User: A phenylalanine flanked by glycines sits in a loop of my target, a PRC-barrel domain-containing protein from Sphingomonadaceae. How does my 67-residue minibinder meet it?

Target: MTDIVSEYRHDLIASDRVEGTVVYNRQGDKLGKISHFMVDKRSGQVRYALLSFGGFLGMGHVHYPLPWSMLAYDTDKGGYVIELAREVLEQAPHYLDEDRPAFDDAYGRNVYQYYGLIYPW

Starting binder: QDEEAKELFKSYMKRLAKVPDDREKFLAVLKEVAHGAPPAFGAYAERLKYLRENKPEKFKALISKFQ

Expert: Every structure and outcome here is predicted, not measured. That residue is target Phe56, touched by the binder's first and third helices. The loop before the third helix reaches target Arg86.

User: Each round mutates the incumbent, the best binder so far. Take threonine in place of Ala37, lysine in place of Pro38, leucine in place of Arg47 and proline in place of Phe66. The originals touch target Arg86, Phe53, Glu98 and Leu57, respectively. Does binding go down?

Expert: Yes, predicted binding falls steeply, with no reliable placement. Losing a salt bridge and putting proline in a helix may both contribute.

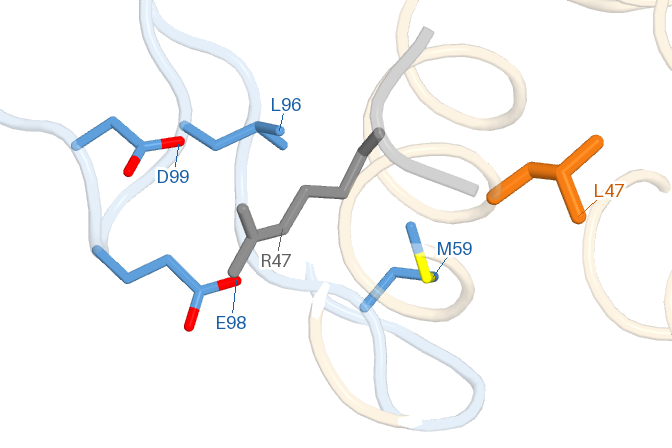
Leucine (orange) in place of Arg47 (gray), overlaid on the earlier pose, with target Met59, Leu96, Glu98 and Asp99 (blue). Here and below, any dashes link polar atoms that lie close in one sampled model; the text follows the consensus of the predictions, so the two can differ.

User: Would glutamate in place of Ala37 and phenylalanine in place of Gly42 mature affinity? Ala37 makes a backbone hydrogen bond to target Arg86; Gly42 has no lasting partner.

Expert: Yes, predicted affinity matures, and both carry forward. Glu37 forms a salt bridge with target Arg86, despite the like-charged Asp29 nearby, and Phe42 rests against target Glu90. Either could explain the gain.

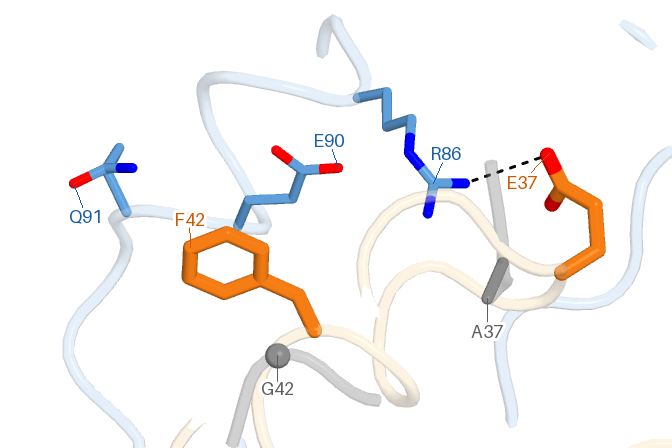
Glutamate in place of Ala37 and phenylalanine in place of Gly42, with target Arg86 and Glu90.

User: Is alanine in place of Gly36, whose backbone bonds to target Arg86, bad news?

Expert: No, it is good news for modelled binding, and this becomes the incumbent. The bond persists; alanine may steady the loop by limiting its flexibility.

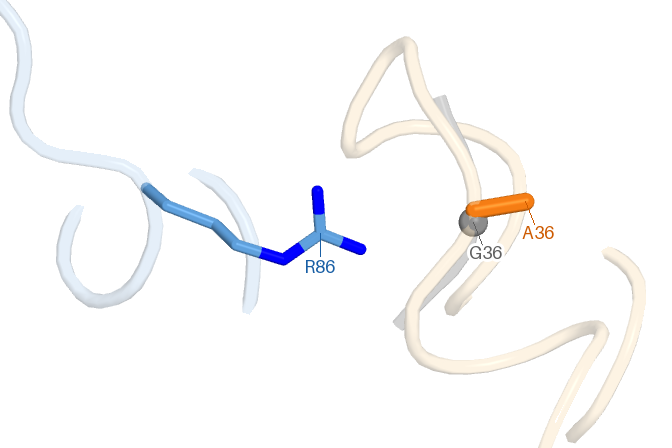
Alanine in place of Gly36, with target Arg86.

User: Does binding drop with proline in place of Ala5, glycine in place of Ala36, asparagine in place of Glu37 and glutamine in place of Ala40? Ala5 and Ala40 touch target Phe53; the others hold target Arg86.

Expert: Yes, predicted binding drops sharply. Gln40 bonds to target Leu31's backbone, but the Arg86 salt bridge becomes a hydrogen bond, and proline may distort the first helix.

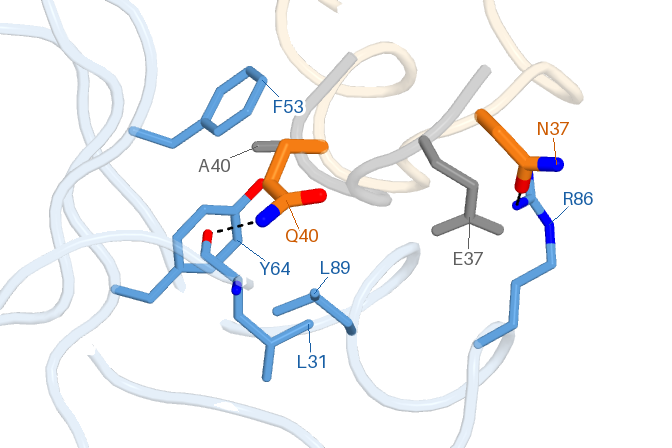
Glutamine in place of Ala40 and asparagine in place of Glu37, with target Leu31, Phe53 and Arg86.

User: Arg47 lies against target Met59 and Leu96 and pairs with Glu98. Is lysine in place of Arg47 affinity-maturing?

Expert: No, computed affinity stays about flat, so the incumbent stands. Lysine keeps those partners and adds target Asp99, suggesting either long, positive side chain serves.

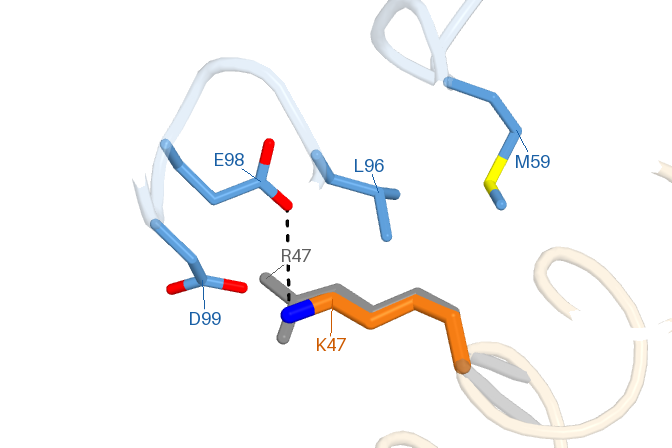
Lysine in place of Arg47, with target Met59, Leu96, Glu98 and Asp99.

User: Are isoleucine in place of Ala36 and leucine in place of Pro39 bad news? Both originals touch target Arg86, and Pro39 also meets target Leu31 and Leu89.

Expert: Yes, very bad news for predicted binding. Leu39 trades target Leu31 for Phe53 and Glu90, while binder Pro38 loses its packing. The loop's shape probably suffers.

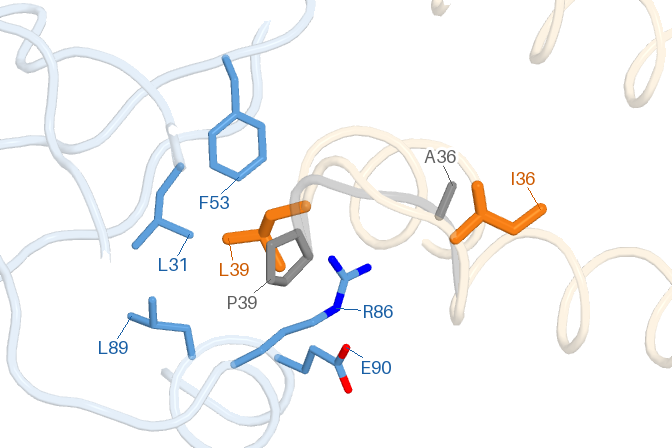
Leucine in place of Pro39 and isoleucine in place of Ala36, with target Leu31, Phe53 and Arg86.

User: Does binding fall with alanine in place of Pro20, methionine in place of Val33, leucine in place of Glu46 and lysine in place of Arg47? The first two lack steady contacts, Glu46 grazes target His94, and Arg47 pairs with target Glu98.

Expert: No, predicted binding rises instead, and all four carry forward. Lys47 again adds target Asp99, but it changes little alone, and the other three make no steady contact. The contacts leave this gain unexplained.

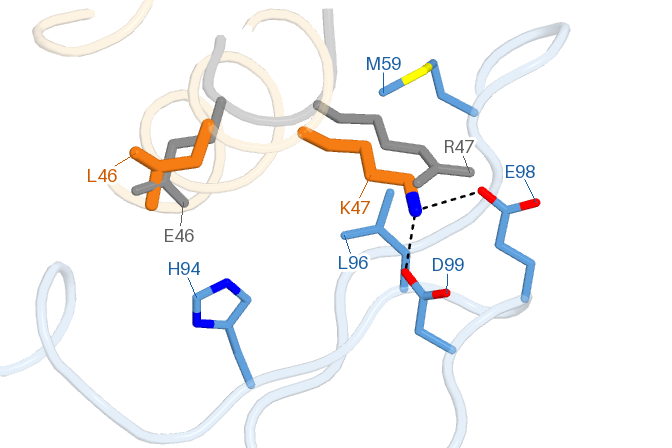
Lysine in place of Arg47 and leucine in place of Glu46, with target His94, Glu98 and Asp99.

User: Would valine in place of Ala40, which sits against target Phe53, mature affinity?

Expert: No, it severely erodes predicted affinity. Valine reaches target Val62, but binder Phe41 loses target Phe53 and binder Ala43 loses target His94. The branched side chain may wedge the surfaces apart.

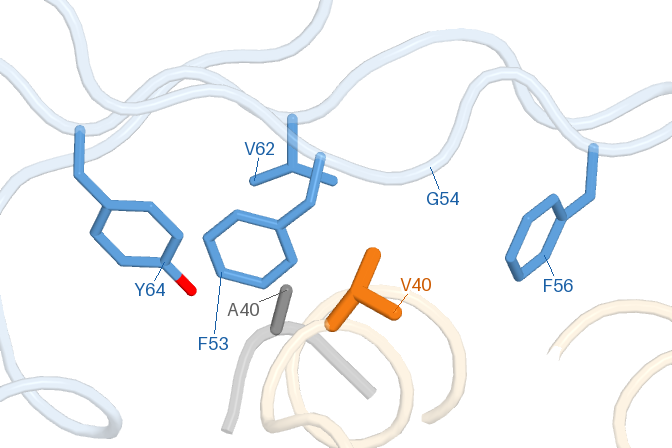
Valine in place of Ala40, with target Phe53, Val62 and Tyr64.

User: Are aspartate in place of His35 and glycine in place of Ala36 bad news? His35 brushes target Arg86, and Ala36 bonds to it.

Expert: Yes, modelled binding is weaker. Both new residues make backbone bonds to Arg86, so the cost may lie in glycine's flexibility, though aspartate could share the blame.

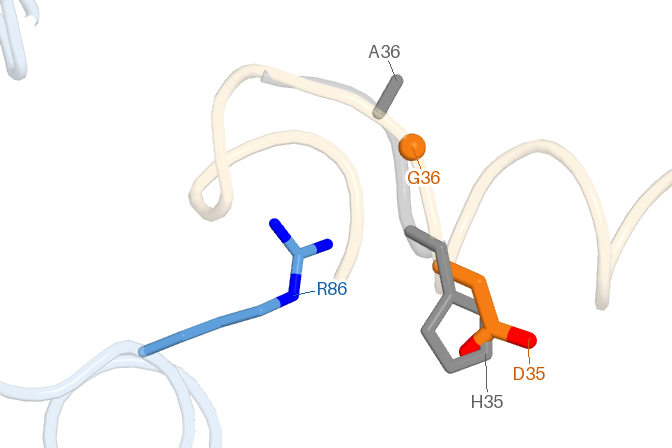
Glycine in place of Ala36 and aspartate in place of His35, with target Arg86.

User: Does binding go down with leucine in place of Ala34, isoleucine in place of Phe41, serine in place of Phe42 and valine in place of Ala43? Their target partners include Arg86, Phe56, Glu90 and Val62, respectively.

Expert: Yes, predicted binding goes far down. Val43 adds target Leu96, but Ile41 misses target Phe56 and Ser42 leaves target Glu90. Lost aromatic packing is a plausible cause.

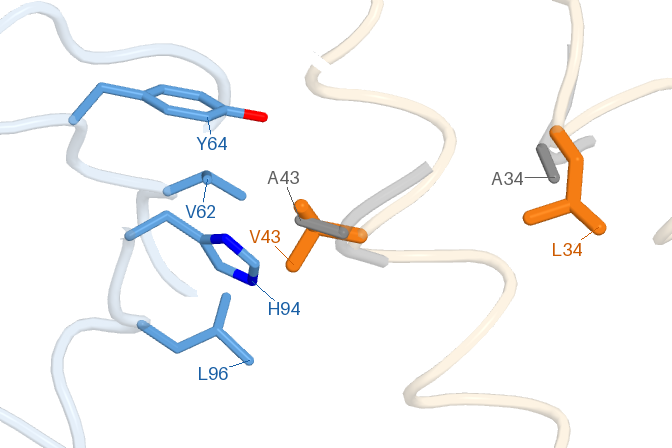
Valine in place of Ala43 and leucine in place of Ala34, with target Val62, His94 and Leu96.

User: Is valine in place of Phe41, which touches target Phe53 and Phe56, affinity-maturing?

Expert: No, computed affinity erodes badly, and no trustworthy pose emerges. Valine is probably too short to span both rings.

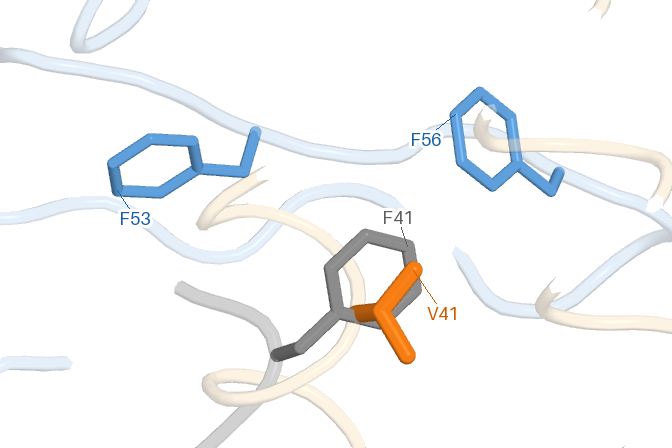
Valine in place of Phe41, with target Phe53 and Phe56.

User: Consider tryptophan in place of Phe9, arginine in place of Glu37, phenylalanine in place of Tyr44 and tyrosine in place of Leu62. Glu37 pairs with target Arg86; the others touch target Met59. Bad news?

Expert: Yes, predicted binding is far weaker, with the pose uncertain. Arginine may repel target Arg86, and phenylalanine lacks the hydroxyl that likely ties Tyr44 to the target backbone, but neither effect is isolated.

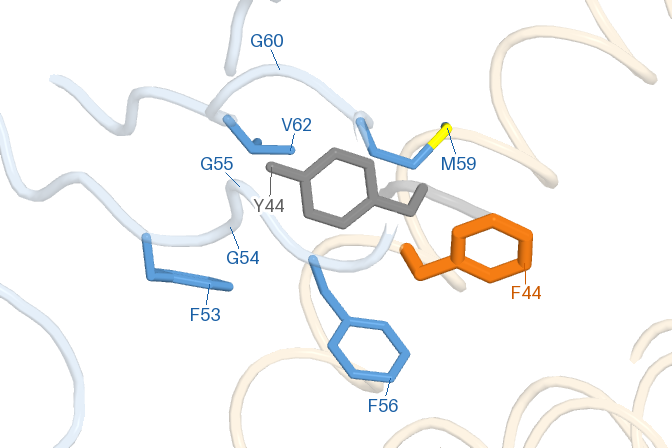
Phenylalanine in place of Tyr44, with target Phe53, Phe56, Met59 and Gly60.

User: Does binding decline with tryptophan in place of Ala40 and asparagine in place of Phe42, which touch target Phe53 and Glu90, respectively?

Expert: Yes, modelled binding declines greatly. Trp40 adds target Gly54, Phe56 and Tyr64, and Asn42 bonds to target Glu90's backbone. Yet binder Pro38 and Pro39 leave target Leu31, again suggesting crowding at position 40.

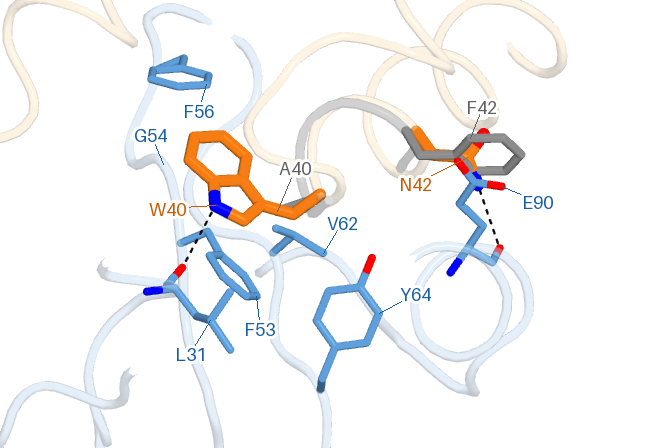
Tryptophan in place of Ala40 and asparagine in place of Phe42, with target Phe53, Tyr64 and Glu90.

User: Would histidine in place of Phe9, which meets target Phe56 and Met59, mature affinity?

Expert: No, predicted affinity erodes sharply. Histidine keeps both and adds target Leu57, but binder Phe41 and Tyr44 lose target Phe56. A polar ring may unsettle this oily cluster.

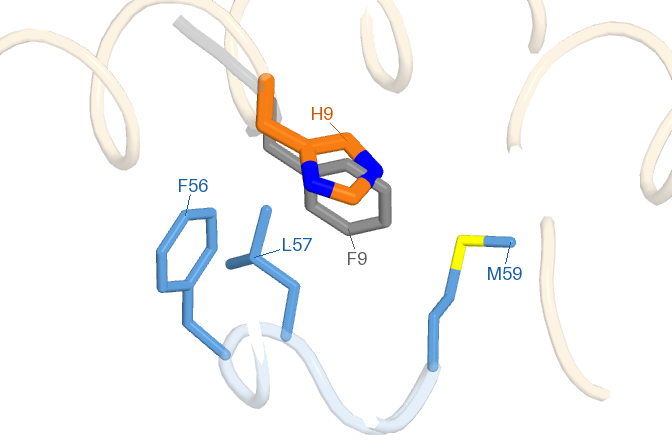
Histidine in place of Phe9, with target Phe56, Leu57 and Met59.

User: Are methionine in place of Phe9, asparagine in place of Glu37, lysine in place of Phe42 and histidine in place of Lys47 bad news? Their target partners include Phe56, Arg86, Glu90 and Glu98, respectively.

Expert: Yes, very bad for predicted binding, with no dependable docking. Lost salt bridges and aromatic rings could each contribute.

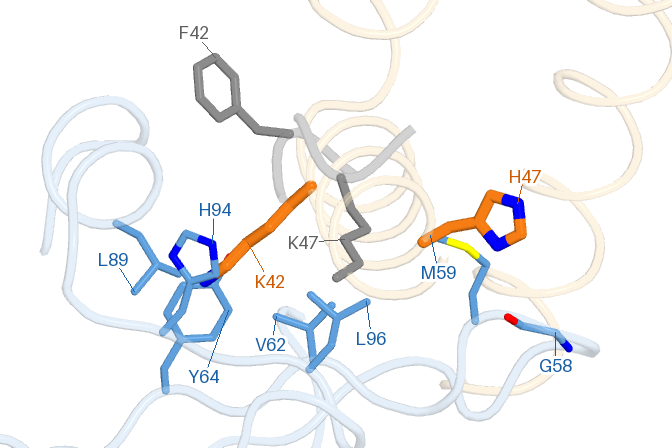
Lysine in place of Phe42 and histidine in place of Lys47, overlaid on the earlier pose, with target Met59, Leu89 and Leu96.

User: Does binding go down with glutamate in place of Ala36, which bonds to target Arg86?

Expert: No, predicted binding stays roughly level, and the incumbent remains. The bond survives, presumably because it uses the backbone.

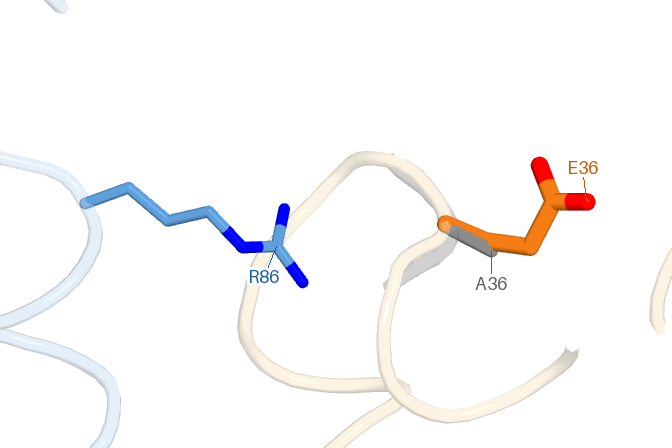
Glutamate in place of Ala36, with target Arg86.

User: Would serine in place of Gln1, proline in place of Glu37, valine in place of Pro38 and tyrosine in place of Phe42 mature affinity? Gln1 grazes target Lys33; the others meet target Arg86, Leu31 and Glu90, respectively.

Expert: No, predicted affinity erodes heavily. Tyr42 only skims Glu90 and the rest hold nothing steadily, suggesting the loop has lost its anchorage.

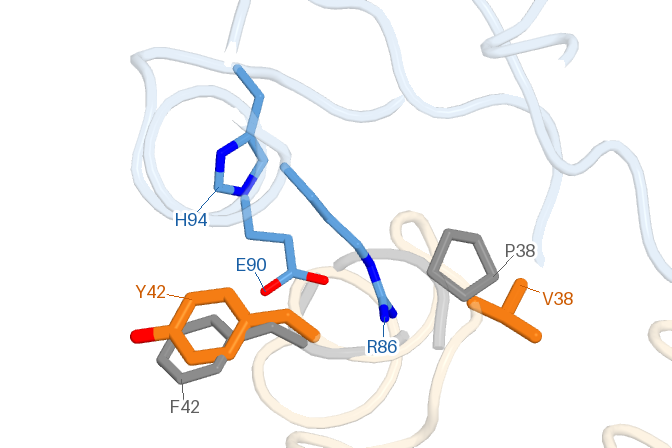
Valine in place of Pro38 and tyrosine in place of Phe42, the old binder overlaid on the new pose, with target Arg86, Glu90 and His94.

User: Which design is best overall?

Expert: The incumbent from round seven, predicted to bind far better than the start, with a confidently modelled interface. It carries Ala20, Met33, Ala36, Glu37, Phe42, Leu46 and Lys47.

Sequence: QDEEAKELFKSYMKRLAKVADDREKFLAVLKEMAHAEPPAFFAYALKLKYLRENKPEKFKALISKFQ

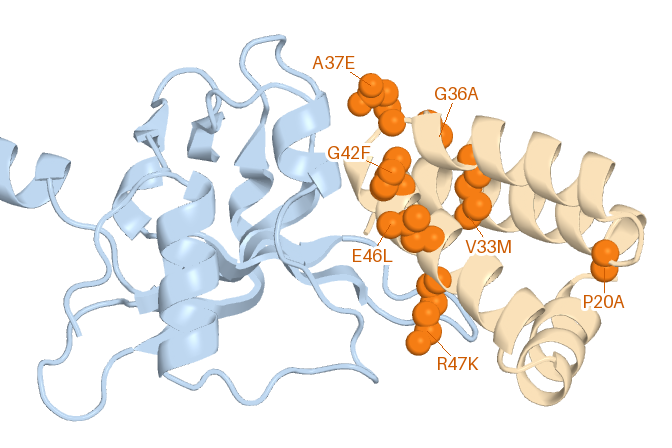
The whole complex, target pale blue and binder pale orange, with side chains that differ from the start as orange spheres.

User: What does this target want from a binder?

Expert: The predictions favor an aromatic cluster, binder Phe9, Phe41 and Tyr44, around target Phe53, Phe56 and Met59, with a small alanine at binder position 40. They favor alanine or glutamate over glycine at 36, and lysine or arginine at 47, facing target Glu98.

With evidence only from combined mutations, they also favor binder Glu37 opposite target Arg86, prolines at 38 and 39 against target Leu31, Phe42 on target Glu90, and Tyr44's hydroxyl. They disfavor bulk at 40, a short side chain at 41 and a polar ring at 9.